User: The target is an integrase DNA-binding domain-containing protein from Alphaproteobacteria.

Target sequence: MALTDFAIENAMPKAKAYELGDGGGLYLQVNPSETKLWRMKYRWEGREKKLAIGPYPLVSLADARTKAAWIGMAGVIDCWLWGSAA

Starting binder: PLSREEVKEEFKKMFEEFSKGEPPFFPGMFAHNQIFDEGKRLFPEYSEYDLELIADDAMAEWMKQ

Predicted complex (target, then binder):
Amino acid sequence: MALTDFAIENAMPKAKAYELGDGGGLYLQVNPSETKLWRMKYRWEGREKKLAIGPYPLVSLADARTKAAWIGMAGVIDCWLWGSAA
Amino acid sequence: PLSREEVKEEFKKMFEEFSKGEPPFFPGMFAHNQIFDEGKRLFPEYSEYDLELIADDAMAEWMKQ
């Protein structure tokens, strides 16, 4: 079930970090320090990896979804860092 | 060994340096993975869980600057 700004804004920090999923590998991690960080799970060379996208609300819900769509569509994140054609 | 806050400040310095080669659309995103991996080597006294949390906080502070 997809997140809303209401659900995100009302997510309170706990003693341990926890995750709120948006779907498609995108999720928000709520850390005990009150940091809410967008993350994306993806697969590369048969391994599951995760990327940190940025903190909410600096990176809005809509921004996070756009970035997640780019990550899923590209599929070659490591190539972008290490001399890929992009 | 460095305190959690001192490690966070080191990670913020690394975010600044490692992000210079990133595409503008994804600031800090690939640097976070590099910093997490480097942190495991540099600060083995911290668990992966703690290092990830510290890197998350450092990213958040670095991006707000």

All structures and binding outcomes here are computational predictions, not assay results.

Is the variant with tryptophan in place of the binder's Met63 likely to gain or lose affinity?

Advisor: Likely neither, so the running best stays. Met63, on helix 3, rests against the target's Gly54, Pro55 and Leu58. Tryptophan keeps these contacts and reaches the target's Val59, without evident benefit.

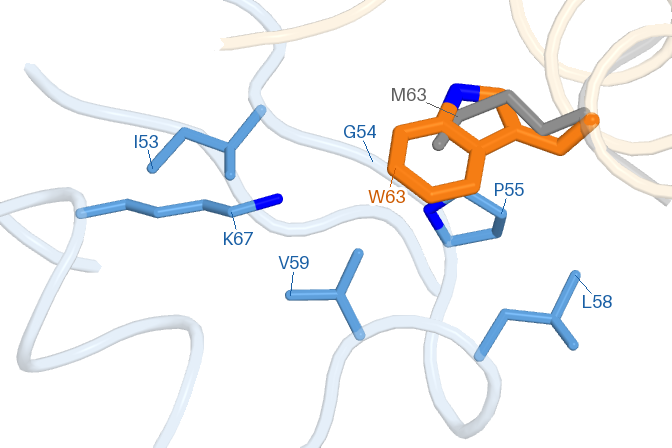
Tryptophan (orange) in place of Met63 (gray), with target residues including Pro55, Leu58 and Val59 (blue). The close-ups each come from a single predicted structure, whose polar contacts are dashed; the discussion ignores those that don't recur across predictions.

User: Which way is affinity predicted to shift with tyrosine in place of Phe30, tryptophan in place of Glu52, asparagine in place of Asp57 and valine in place of Met59?

Advisor: Sharply downward, in the prediction. No reliable binding arrangement emerges. Tryptophan cannot replace Glu52's salt bridges to the target's Arg39 and Lys50, which may contribute, but the mutations are not separated.

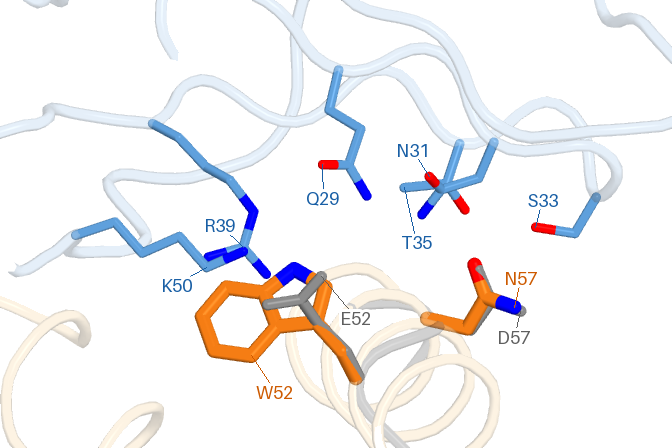
Tryptophan in place of Glu52 and asparagine in place of Asp57, overlaid on the earlier pose beside target Ser33, Thr35, Arg39 and Lys50.

User: Is binding expected to hold, rise or fall with leucine in place of Phe25, isoleucine in place of Phe26 and lysine in place of Glu52?

Advisor: It likely falls, and the binder's placement is uncertain. Both loop phenylalanines originally lean on the target's Trp70. Smaller side chains may cover it less well, and lysine may repel the target's Arg39 and Lys50.

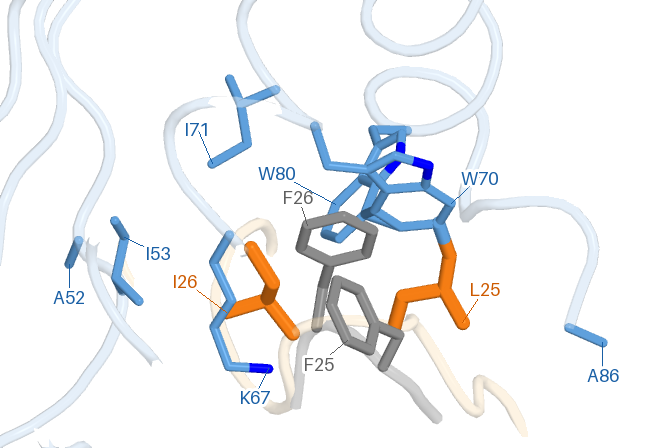
Leucine in place of Phe25 and isoleucine in place of Phe26, with target Lys67 and Trp70.

User: Do serine in place of Phe26, tryptophan in place of His32 and leucine in place of Phe36 make the modelled association less stable?

Advisor: No, it is predicted to be more stable, and this variant becomes the running best. On helix 2, His32 meets the target's Ala52, whereas the broader tryptophan also lies against its Arg39 and Lys50. Binder Asn33 gains a hydrogen bond to that lysine's backbone, though binder Asp56 loses one to target Gln29. Ser26 gives up the target's Trp70, and position 36 stays out of steady contact. Tryptophan is a plausible contributor, but is not isolated here.

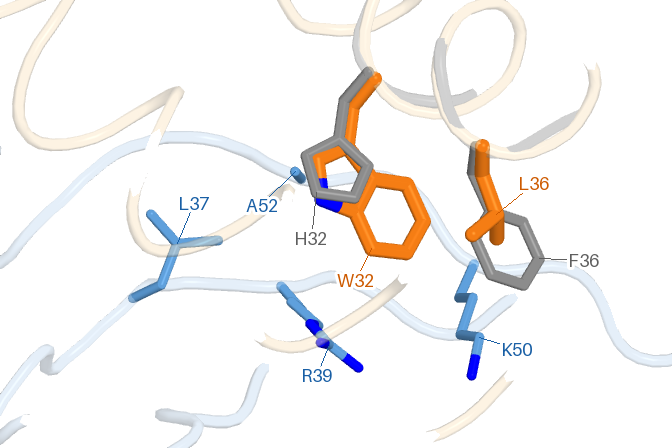
Tryptophan in place of His32 and leucine in place of Phe36, with target Arg39, Lys50 and Ala52.

User: Is isoleucine in place of Ala31 expected to make this a weaker binder?

Advisor: No, a stronger one is predicted, and the mutation is carried forward. Neither side chain at this helix 2 position steadily touches the target. Binder Lys64 gains contact with target Pro55, while binder Phe25 loses its backbone hydrogen bond to target Lys67. These changes do not clearly explain the gain.

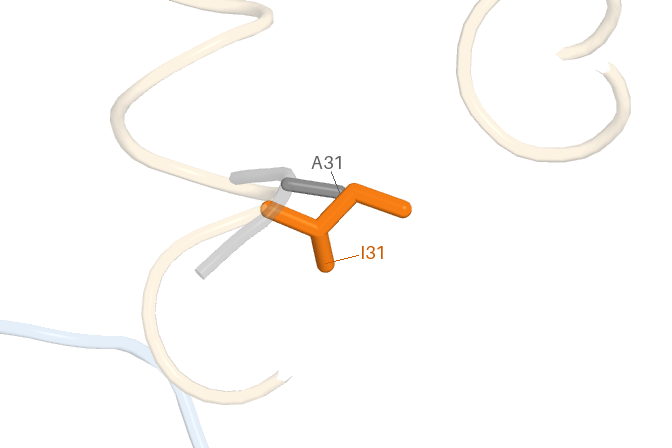
Isoleucine in place of Ala31, with no target residue near enough to draw.

User: Assess the variant with alanine in place of Gly21, valine in place of Ile35, glutamine in place of Lys64 and asparagine in place of Gln65.

Advisor: It is predicted to gain affinity and becomes the running best. Of these positions, only 64 steadily touches the target, at Pro55 as before. Elsewhere, binder Met29, Trp32 and Met63 gain contact with target Trp80, Leu51 and Trp82 respectively, suggesting an indirect improvement in hydrophobic fit.

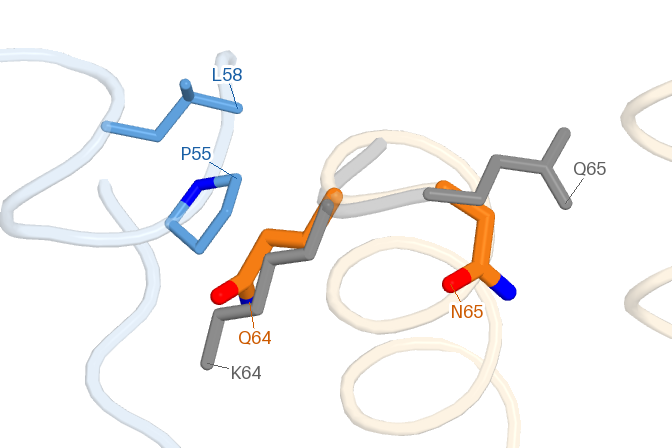
Glutamine in place of Lys64 and asparagine in place of Gln65, with target Pro55 and Leu58.

User: Predict which way asparagine in place of Asp57, alone, shifts affinity.

Advisor: Downward; predicted affinity drops steeply. Both side chains hydrogen-bond from helix 3 to the target's Ser33 and Thr35, but the variant loses contacts between binder Met29 and target Trp80, and binder Gln64 and target Pro55. The negative charge may matter, since the local bonds do not explain the drop.

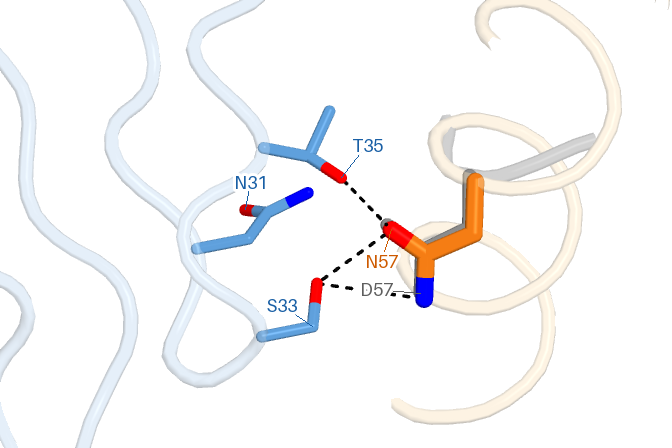
Asparagine in place of Asp57, with target Asn31, Ser33 and Thr35.

User: Is the variant with isoleucine in place of Met29 expected to keep, gain or lose binding?

Advisor: Likely to keep it; the running best retains methionine. From this loop position, isoleucine still meets the target's Leu51 and Ile71 but misses its Trp80, so that contact appears dispensable here.

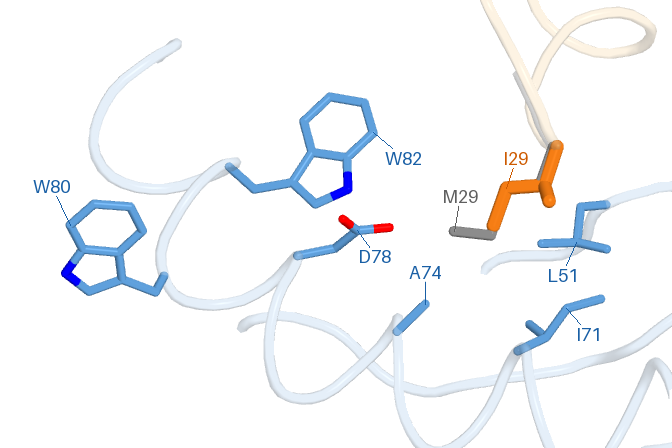
Isoleucine in place of Met29, with target Leu51, Ile71 and Trp80.

User: Does glutamine in place of Trp32 destabilize the predicted association?

Advisor: Yes, greatly, as modelled. Glutamine hydrogen-bonds to the target's Arg39 and still touches its Ala52, but leaves its Lys50 and Leu51. The binder shifts, and its Glu52 loses the salt bridge to target Arg39. The broad ring seems to seat the binder in a way a new hydrogen bond cannot.

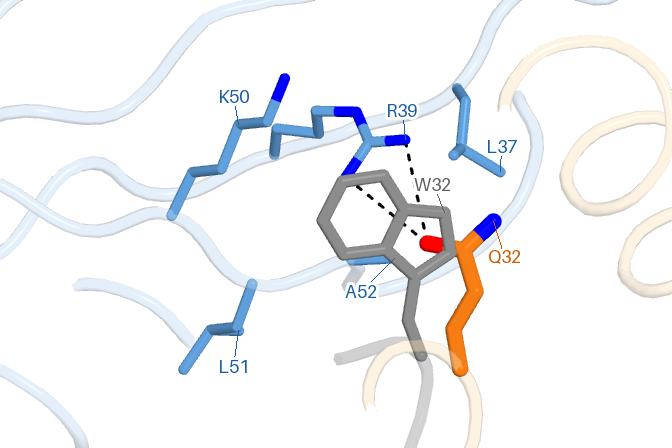
Glutamine in place of Trp32, with target Arg39, Lys50, Leu51 and Ala52.

User: Is the binder expected to be weaker with phenylalanine in place of Tyr49, arginine in place of Asp56, tyrosine in place of Ala60 and glycine in place of Met63?

Advisor: Yes, it is predicted to be much weaker, with no dependable pose. Among these helix 3 mutations, arginine reverses a charge paired with the target's Arg39, and glycine removes a side chain covering its Pro55 and Leu58. Either could hurt.

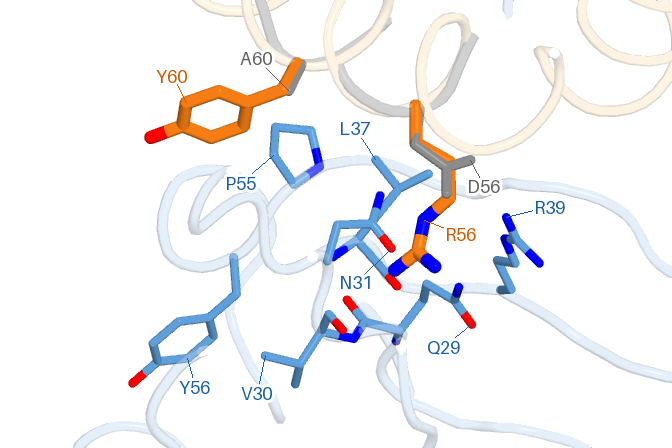
Arginine in place of Asp56 and tyrosine in place of Ala60, overlaid on the earlier pose beside target Arg39 and Pro55.

User: Is the variant with asparagine in place of Gln64 predicted to gain or lose affinity?

Advisor: Neither; affinity is expected to hold, and glutamine stays. The shorter amide only grazes the target's Pro55 and Leu58, suggesting that glutamine's contact with that proline adds little.

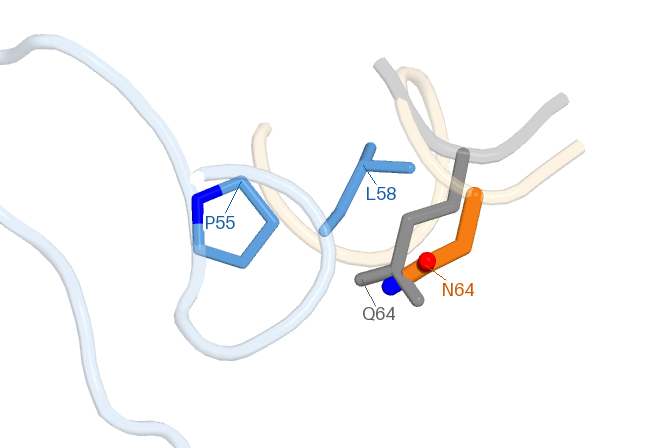
Asparagine in place of Gln64, with target Pro55 and Leu58.

User: Where does predicted affinity go with valine in place of Ile31, alanine in place of Leu53 and glutamate in place of Asp56?

Advisor: Likely far downward, with the pose unresolved. In the running best, Ile31 touches target Trp82, Leu53 touches target Asn31, and Asp56 bonds to target Asn31 and Arg39. Smaller hydrophobic side chains may leave gaps, and glutamate may be too long despite keeping the charge.

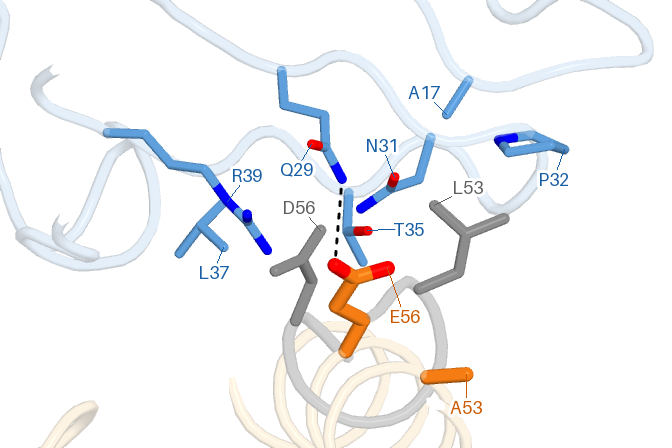
Glutamate in place of Asp56 and alanine in place of Leu53, with target Asn31 and Arg39.

User: Is modelled binding kept, gained or lost with arginine in place of Phe18, alanine in place of Ser19, asparagine in place of Phe43 and tyrosine in place of Met59?

Advisor: Much is likely lost, and no trustworthy pose emerges. Of the original residues, only Met59 steadily contacts the target, at Ala52 and Trp82. Tyrosine might crowd that spot, or losing the phenylalanines might unsettle the binder's fold.

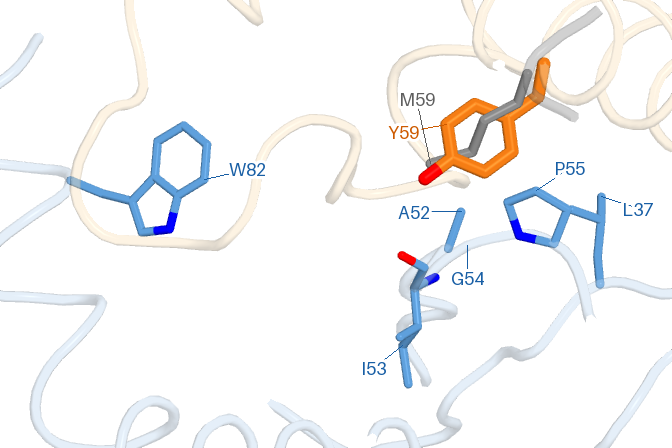
Tyrosine in place of Met59, with target Ala52 and Trp82.

User: Is the computed association less stable with tyrosine in place of Met29, leucine in place of Phe30, tyrosine in place of Leu53 and tryptophan in place of Asp56?

Advisor: Yes, far less stable by prediction, and the new contacts are uncertain. Binder Met29 and Phe30 normally nestle around the target's Leu51. Reshaping them may spoil that fit, while tryptophan cannot form Asp56's salt bridge.

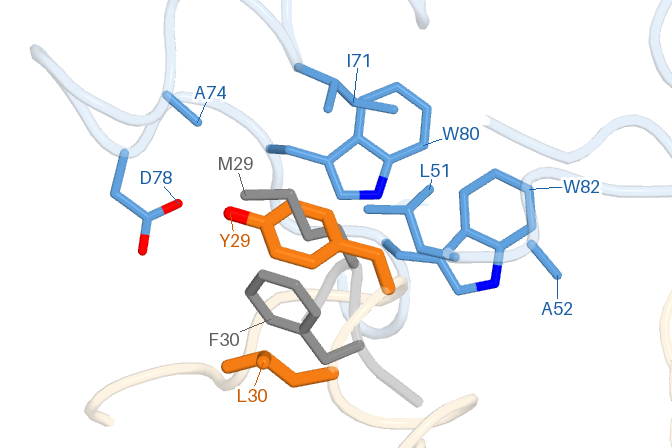
Tyrosine in place of Met29 and leucine in place of Phe30, overlaid on the earlier pose beside target Leu51, Ile71 and Trp80.

User: Are arginine in place of Glu52, glutamine in place of Leu53, asparagine in place of Asp56 and glutamate in place of Met59 predicted to weaken the binder?

Advisor: Yes, it is expected to be far weaker, with no settled placement. The acids paired with the target's Arg39 and Lys50 disappear, and a charge replaces the methionine beside its Ala52 and Trp82. Both changes plausibly contribute.

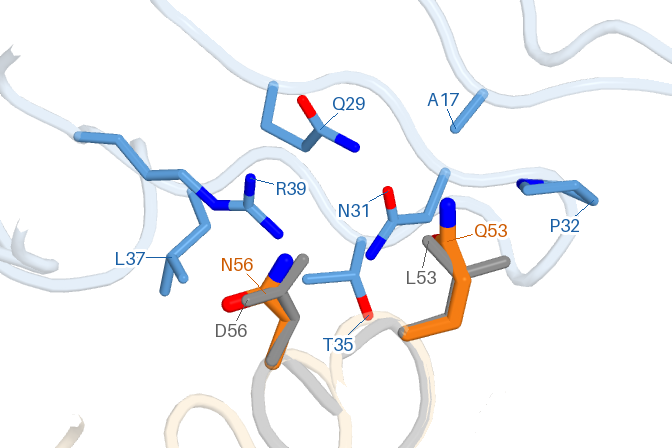
Asparagine in place of Asp56 and glutamine in place of Leu53, overlaid on the earlier pose beside target Asn31 and Arg39.

User: Assess asparagine in place of Ser19, glutamine in place of Gly28, asparagine in place of Met29 and serine in place of Asp57.

Advisor: This variant is predicted to lose much affinity. Binder Asn29 keeps the target's Ile71 but not its Leu51 or Trp80, and binder Ser57 bonds to target Ser33 but not Thr35. The other mutated residues make no lasting contact. Reduced hydrophobic cover and the missing aspartate may both count.

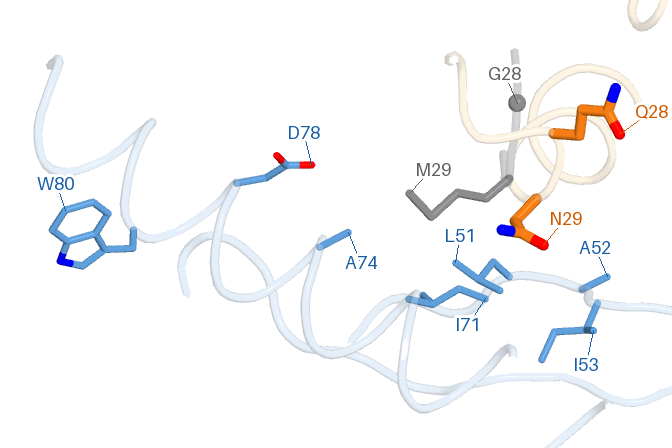
Asparagine in place of Met29 and glutamine in place of Gly28, with target Leu51, Ile71 and Trp80.

User: Predict the shift with asparagine in place of Phe30, aspartate in place of Asn33, aspartate in place of Tyr49 and glutamate in place of Asp50.

Advisor: Affinity is expected to drop sharply. Binder Asn30 bonds to the backbone of target Ala52 but lacks phenylalanine's contact with target Tyr42. Positions 33 and 49 lose their hydrogen bonds to the target backbone at Lys50 and Ala17. The binder shifts, and its Met29 leaves its hydrophobic partners. No single mutation can be blamed.

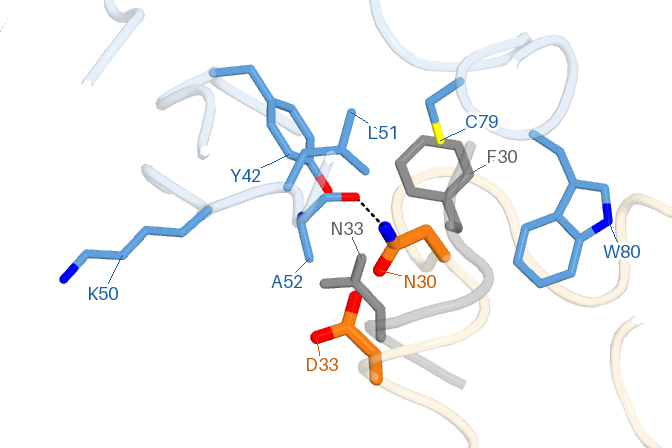
Asparagine in place of Phe30 and aspartate in place of Asn33, with target Tyr42, Lys50 and Ala52.

User: Which design is best overall, and what does this target want?

Advisor: The best design, predicted to bind far better than the start, is: PLSREEVKEEFKKMFEEFSKAEPPFSPGMFIWNQVLDEGKRLFPEYSEYDLELIADDAMAEWMQN

It carries Ala21, Ser26, Ile31, Trp32, Val35, Leu36, Gln64 and Asn65, and its interface is confidently modelled.

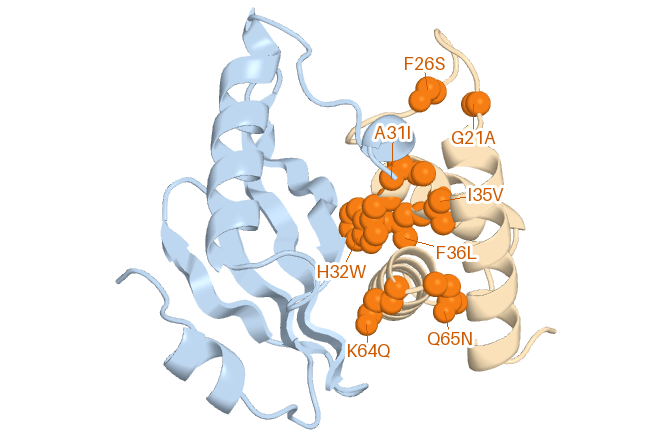
The final complex, with the target pale blue, the binder pale orange and mutated side chains as orange spheres.

The predictions favor tryptophan at binder position 32, against target Arg39 and Lys50 through Ala52, and isoleucine over alanine at 31. They favor hydrophobic side chains at 29 and 30 around target Leu51, and at 59 and 63 near target Trp82. On helix 3 they favor aspartate at 57, facing target Ser33 and Thr35, and apparently Glu52 and Asp56 facing target Arg39, though those two change only alongside other mutations.

Isoleucine at 29, tryptophan at 63 and asparagine at 64 are tolerated. The predictions argue against glutamine at 32 and asparagine at 57 and, less directly, against making the hydrophobic loop polar or removing the acids at 52 and 56.